Student: The target is an HPP family protein from Embleya, with this sequence: MRTSSGSTPGNGSATTHASASVVERSVADVMSTALLTVAGDESLLMAWELIQRTGFHHLPVVDEDGRCLGLLERSELAVACALPAISLAERYVGDLLPGGAQPHVPVSARLAEVADVMSEHAVDALAVTDDNDAMVGLVTARDLVSALAGRKPPHGPTDHGPVLFRLEPVLPPARHT

The starting minibinder is: SAMLTILKVALRAARTNGSIPGIRILERLIRRLVDAGAEDIVPTEEDIREFKEFAKAHKDQSQ

Tutor: All structures here are predicted, and the binding outcomes are computed from them rather than measured.

Student: Would you rate binder Lys52 to Ile as positive, negative or null for affinity?

Tutor: Negative, the predictions say. In helix 3, either side chain only grazes target Ala149. Elsewhere, binder Ile6 trades target Leu111 for Leu148, Val9 loses target Leu144, and Asp40 loses its hydrogen bond to target Ser21, so the cost may be indirect. The starting design remains the incumbent.

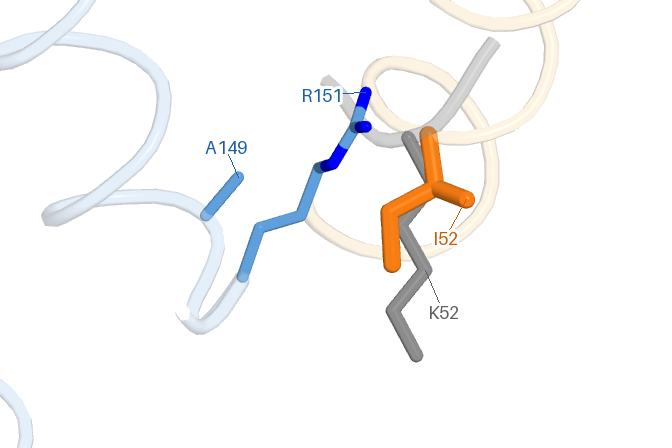
Lys52 to Ile near target Ala149 and Arg151, with the old side chain gray, the new one orange and target residues blue. In every panel, a dashed line is a polar contact in that particular model; the description keeps to bonds found in a majority of the models.

Student: After Phe54 to Tyr, how well does this binder bind?

Tutor: It is predicted to bind about as well as before. Both rings reach from helix 3 to target Val145, so the added hydroxyl seems tolerated in this design, though helix 1 gives up some packing. The incumbent keeps Phe54.

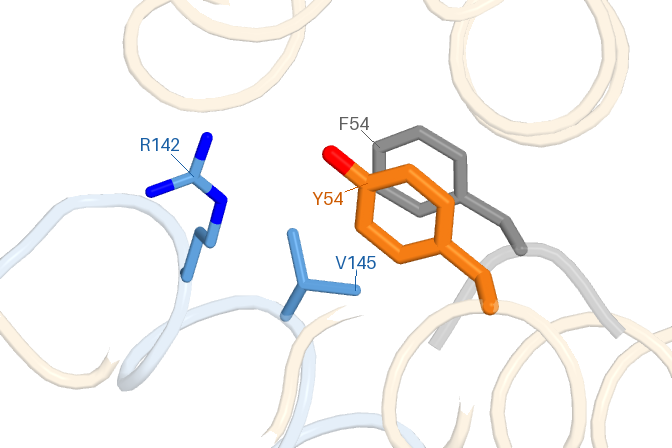
Phe54 to Tyr beside target Arg142 and Val145.

Student: Is Val9 to Phe something I'd regret ordering, binding-wise?

Tutor: Probably; predicted binding gets far worse. Val9, in helix 1, nestles against target Ala115, Met118, Ser119 and Leu144. With Phe, the binder cannot be placed reliably, so there are no new contacts to read. I infer that a space suited to a small branched side chain cannot take a ring. Val9 stays.

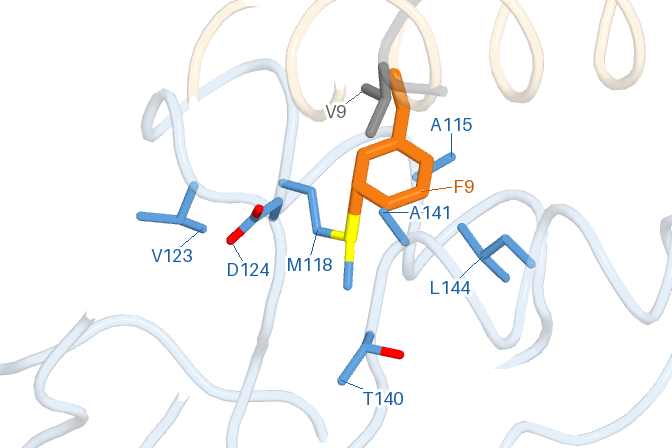
Val9 to Phe among target residues including Ala115, Met118, Ala141 and Leu144.

Student: Is Ala13 to Phe a neutral change as far as binding goes?

Tutor: No, it's predicted to be highly beneficial. Ala13, in helix 1, scarcely reaches target Asp124 and Ala141, whereas Phe lies against Ala141, Arg142 and Val145. The ring probably covers nonpolar surface on that target helix that a methyl group leaves open. This design becomes the incumbent, and Phe13 is carried forward.

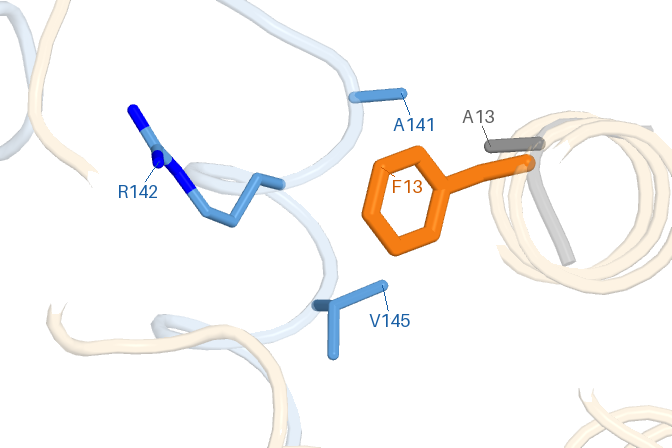
Ala13 to Phe with target Ala141, Arg142 and Val145, the old binder superimposed on the new pose.

Student: Does Gln63 to Ile weaken or strengthen binding to the target?

Tutor: It greatly weakens predicted binding. Gln63 ends the binder's tail, resting on target Leu35, Leu36 and Phe56 and hydrogen bonding to the backbone of target Leu36 and His58. Its own backbone also bonds with target His57 and His58. Ile still touches Leu35 and Phe56, but all those bonds vanish and the binder shifts. The amide probably anchors the tail as a hydrocarbon cannot, and Gln63 is retained.

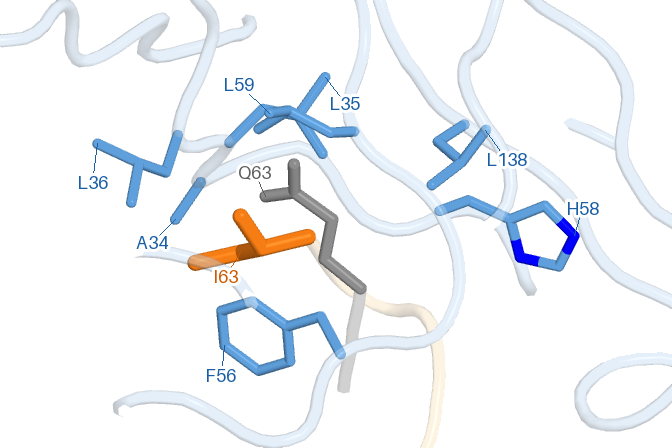
Gln63 to Ile amid target residues including Leu35, Leu36, Phe56 and His58.

Student: How would you rate Glu45 to Asp for affinity: positive, negative or null?

Tutor: Null, by prediction. Neither residue has a lasting contact with the target from this spot in helix 3, and shortening the side chain preserves its negative charge. Binder Val9 loses target Ala141 with no evident cost. The incumbent is unchanged.

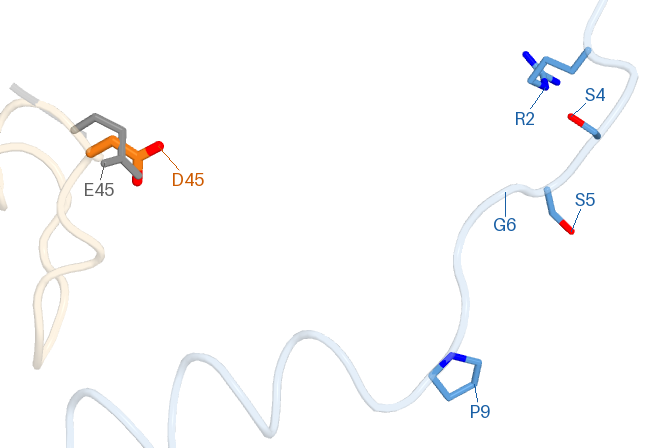
Glu45 to Asp with target Arg2, Ser4, Ser5, Gly6 and Pro9.

Student: With the binder's own His58 to Glu, how well does it bind?

Tutor: Less well than the incumbent, as modelled. This helix 3 histidine only brushes target Arg142, while Glu packs against it and makes a backbone hydrogen bond. An acid beside arginine looks attractive, but binder Gln61 loses its own bond to Arg142 and its contact with target His57. The tail also gains a bond, so the contacts give no clean explanation. The histidine stays.

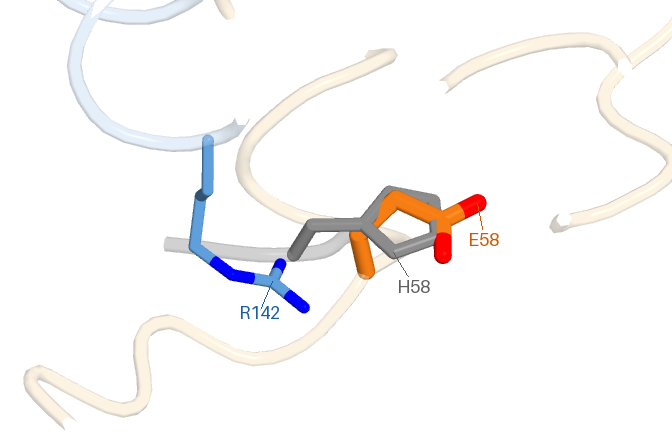
Binder His58 to Glu next to target Arg142.

Student: Would I regret ordering Asp40 to Tyr?

Tutor: Not really; computed binding is essentially unchanged. In the incumbent, this loop aspartate has no consistent partner on the target. Tyr reaches target Ser19, but leaning on a small polar residue probably buries little. The mutation is not carried forward.

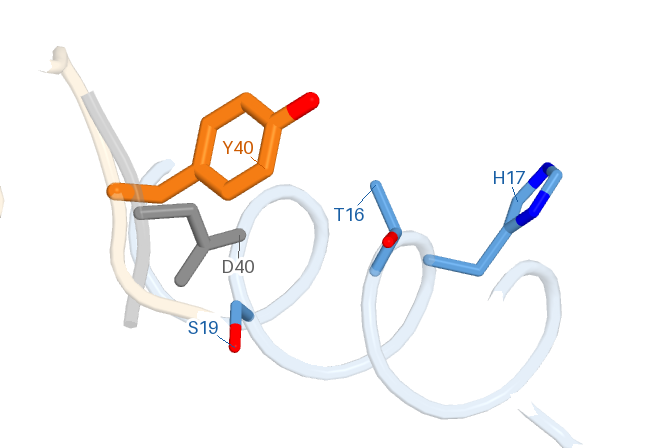
Asp40 to Tyr near target Thr16, His17 and Ser19.

Student: Is binder His58 to Trp neutral for binding?

Tutor: No, it's predicted to be detrimental. The larger ring still only skims target Arg142, so its bulk buys no packing. As with Glu, binder Gln61 loses target His57 and its bond to Arg142, which may mean that the tail is unsettled. The incumbent stands.

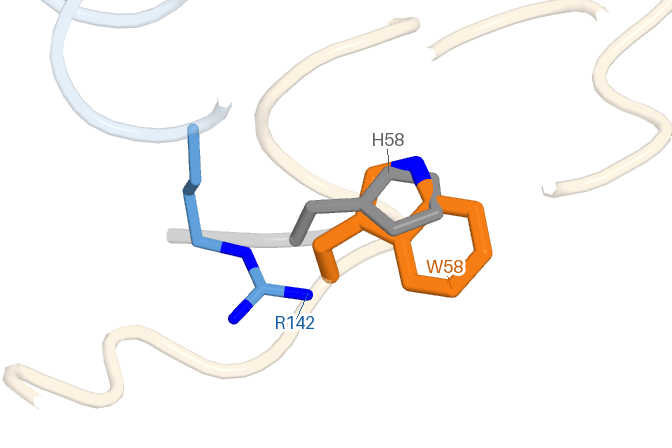
Binder His58 to Trp alongside target Arg142.

Student: Does Ala55 to Trp strengthen binding or weaken it?

Tutor: It weakens it in the predictions. Ala55, in helix 3, lies just within reach of target Val145 and Ala149. Trp presses against Arg142, Ser146 and Arg151, while binder Gln61 stops packing against Arg142. A bulky indole may fit awkwardly among these polar side chains despite touching more of the target. Ala55 is kept.

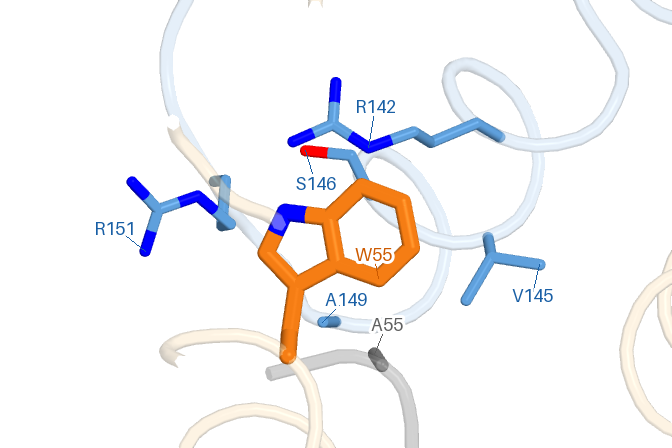
Ala55 to Trp with target Arg142, Val145, Ser146, Ala149 and Arg151.

Student: With Phe13 now in the binder, is Phe54 to Tyr positive, negative or null for affinity?

Tutor: Negative, as computed in this background. Both rings still meet target Val145, but with Tyr, binder Gln61 loses its hold on target Arg142. Phe13 also uses Arg142 and Val145, so it may leave less room for a hydroxyl that the starting design tolerates. A mutation's effect can depend on the rest of the sequence. Phe54 stays.

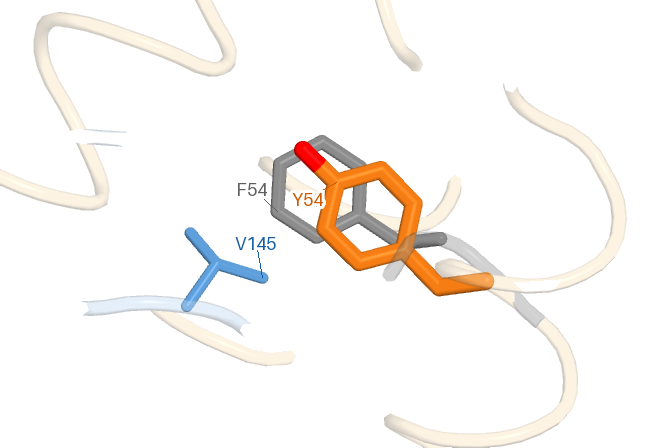
Phe54 to Tyr against target Val145.

Student: After Gln63 to Met, how well does the design bind?

Tutor: Less well than before, according to the predictions. Met keeps only target Phe56, giving up Leu35, Leu36 and all of the glutamine's hydrogen bonds. It resembles Gln in length and flexibility, perhaps why it costs less than Ile, but it too lacks the amide. The incumbent holds.

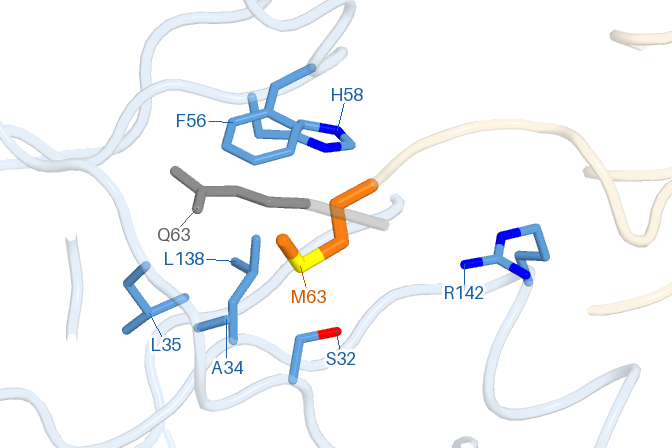
Gln63 to Met among target residues including Leu35, Phe56, His58 and Leu138.

Student: Binding-wise, is Phe54 to Val an order I'd regret?

Tutor: Probably; modelled binding gets worse. Phe54 rests on target Val145, whereas Val makes no dependable contact with the target. Being hydrophobic is apparently not enough without the reach, so the ring is retained.

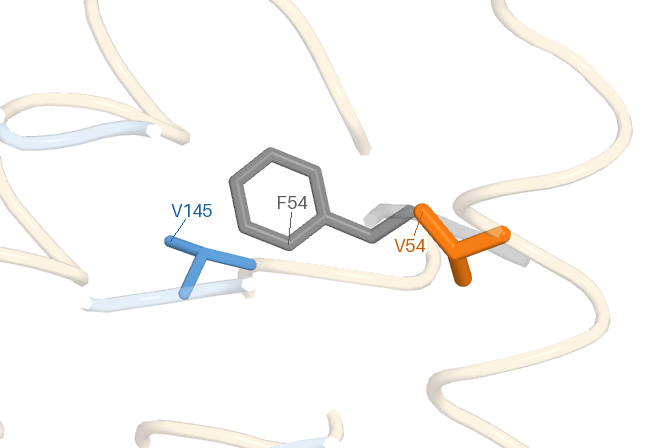
Phe54 to Val opposite target Val145.

Student: Is Phe51 to Leu a neutral mutation?

Tutor: No, it brings a large predicted gain. In helix 3, Phe51 contacts target Val145, Leu148 and Ala149, and Leu keeps the latter two. Meanwhile binder Arg12 forms a salt bridge with target Asp124, and the backbone of binder Ala55 bonds to target Arg142, although Phe13 leaves Val145. The smaller side chain may let both helices settle more comfortably. This design, with Phe13 and Leu51, becomes the incumbent.

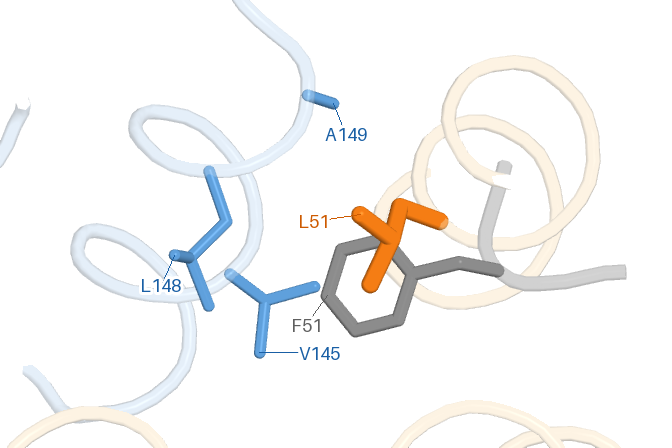
Phe51 to Leu beside target Val145, Leu148 and Ala149.

Student: Does Leu26 to Arg weaken or strengthen binding?

Tutor: It is expected to weaken it severely. Leu26, in helix 2, has only a glancing contact with target Leu148, yet the Arg design yields no trustworthy bound arrangement. The leucine may belong to the binder's hydrophobic core, where a charge could disrupt the support for the contacting helices. Leu26 stays.

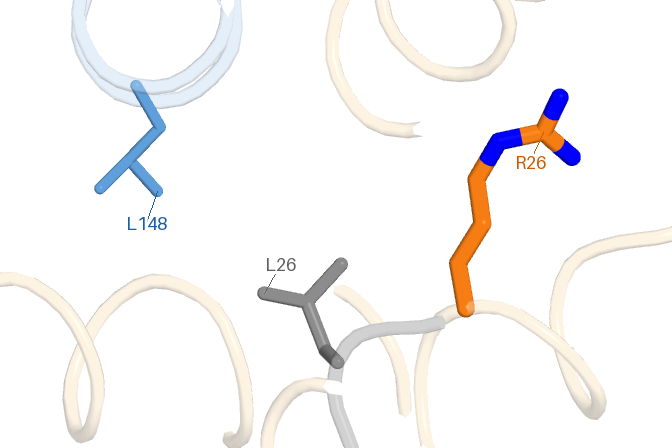
Leu26 to Arg near target Leu148, the variant superimposed on the earlier design's pose.

Student: Rate binder His58 to Gln for affinity: positive, negative or null?

Tutor: Null, going by the predictions. His lightly touches target Arg142, and Gln lightly touches both Arg142 and His57. Binder Gln61 loses target His57 and Thr140, while Gln63 gains a backbone bond to target His58. An uncharged polar residue of similar size seems acceptable, but the incumbent keeps its histidine.

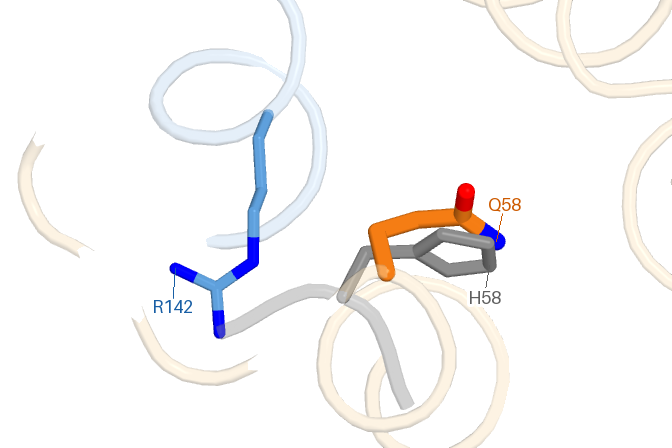
Binder His58 to Gln by target Arg142.

Student: How well does the binder do after Ala55 to Leu?

Tutor: Its expected binding is about the same. Leu preserves the alanine's backbone hydrogen bond to target Arg142 and adds packing with Arg142, Val145 and Ser146. Binder Gln61 loses its bond to target Thr140, which may offset the gain. Ala55 remains.

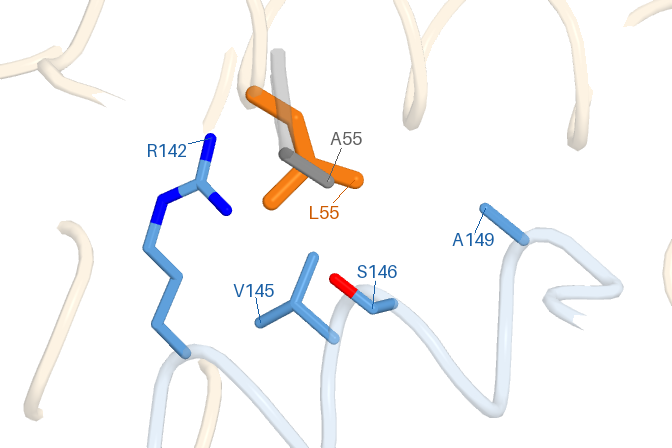
Ala55 to Leu with target Arg142, Val145, Ser146 and Ala149.

Student: Would ordering Ile6 to Met be cause for regret?

Tutor: Not really; predicted binding holds steady. From helix 1, Ile6 meets target Val23, Leu111, Ala115 and Leu148. Met exchanges Ala115 for Leu144, which binder Val9 lets go. This hydrophobic patch seems to accept either shape, and Ile6 is kept.

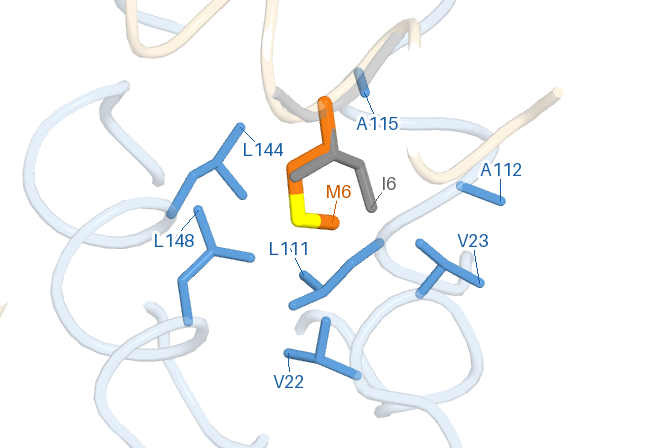
Ile6 to Met among target residues including Val23, Leu111, Ala115, Leu144 and Leu148.

Student: Which design is best overall?

Tutor: The one combining Ala13 to Phe and Phe51 to Leu, predicted to bind far better than the start and with a confidently modelled interface: SAMLTILKVALRFARTNGSIPGIRILERLIRRLVDAGAEDIVPTEEDIRELKEFAKAHKDQSQ

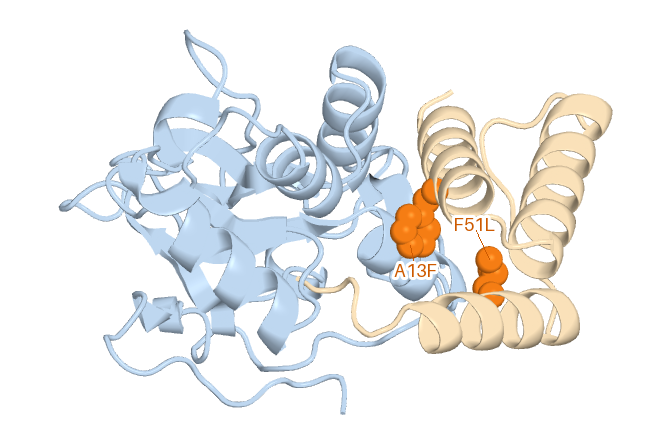
The whole final complex, with the target pale blue, the binder pale orange and the changed side chains, Phe13 and Leu51, as orange spheres.

Student: So what does this target want from a binder?

Tutor: The predictions favor well-sized hydrophobic side chains on binder helices 1 and 3. On helix 1, that means Ile or Met at position 6 for the patch around target Leu111, a small Val9 against target Ala115 and Met118, and an aromatic Phe13 over target Ala141 and Arg142. On helix 3, it means Leu rather than Phe at 51 against target Leu148 and Ala149, and Phe54 reaching target Val145.

Among polar contacts, they favor Gln63, whose amide can bond to the backbone of target Leu36 and His58. Binder Arg12 pairs with target Asp124 in the best design, though no mutation tests it directly.

They argue against Phe at binder position 9, Arg at 26, Ile at 52, Trp at 55, Glu or Trp at 58, and Ile or Met at 63. At 54, they disfavor the shorter Val, and Tyr as well once Phe13 is present. Extra contact from Tyr40 or Leu55 brings no predicted gain, so fit appears to matter more than simply touching more of the target.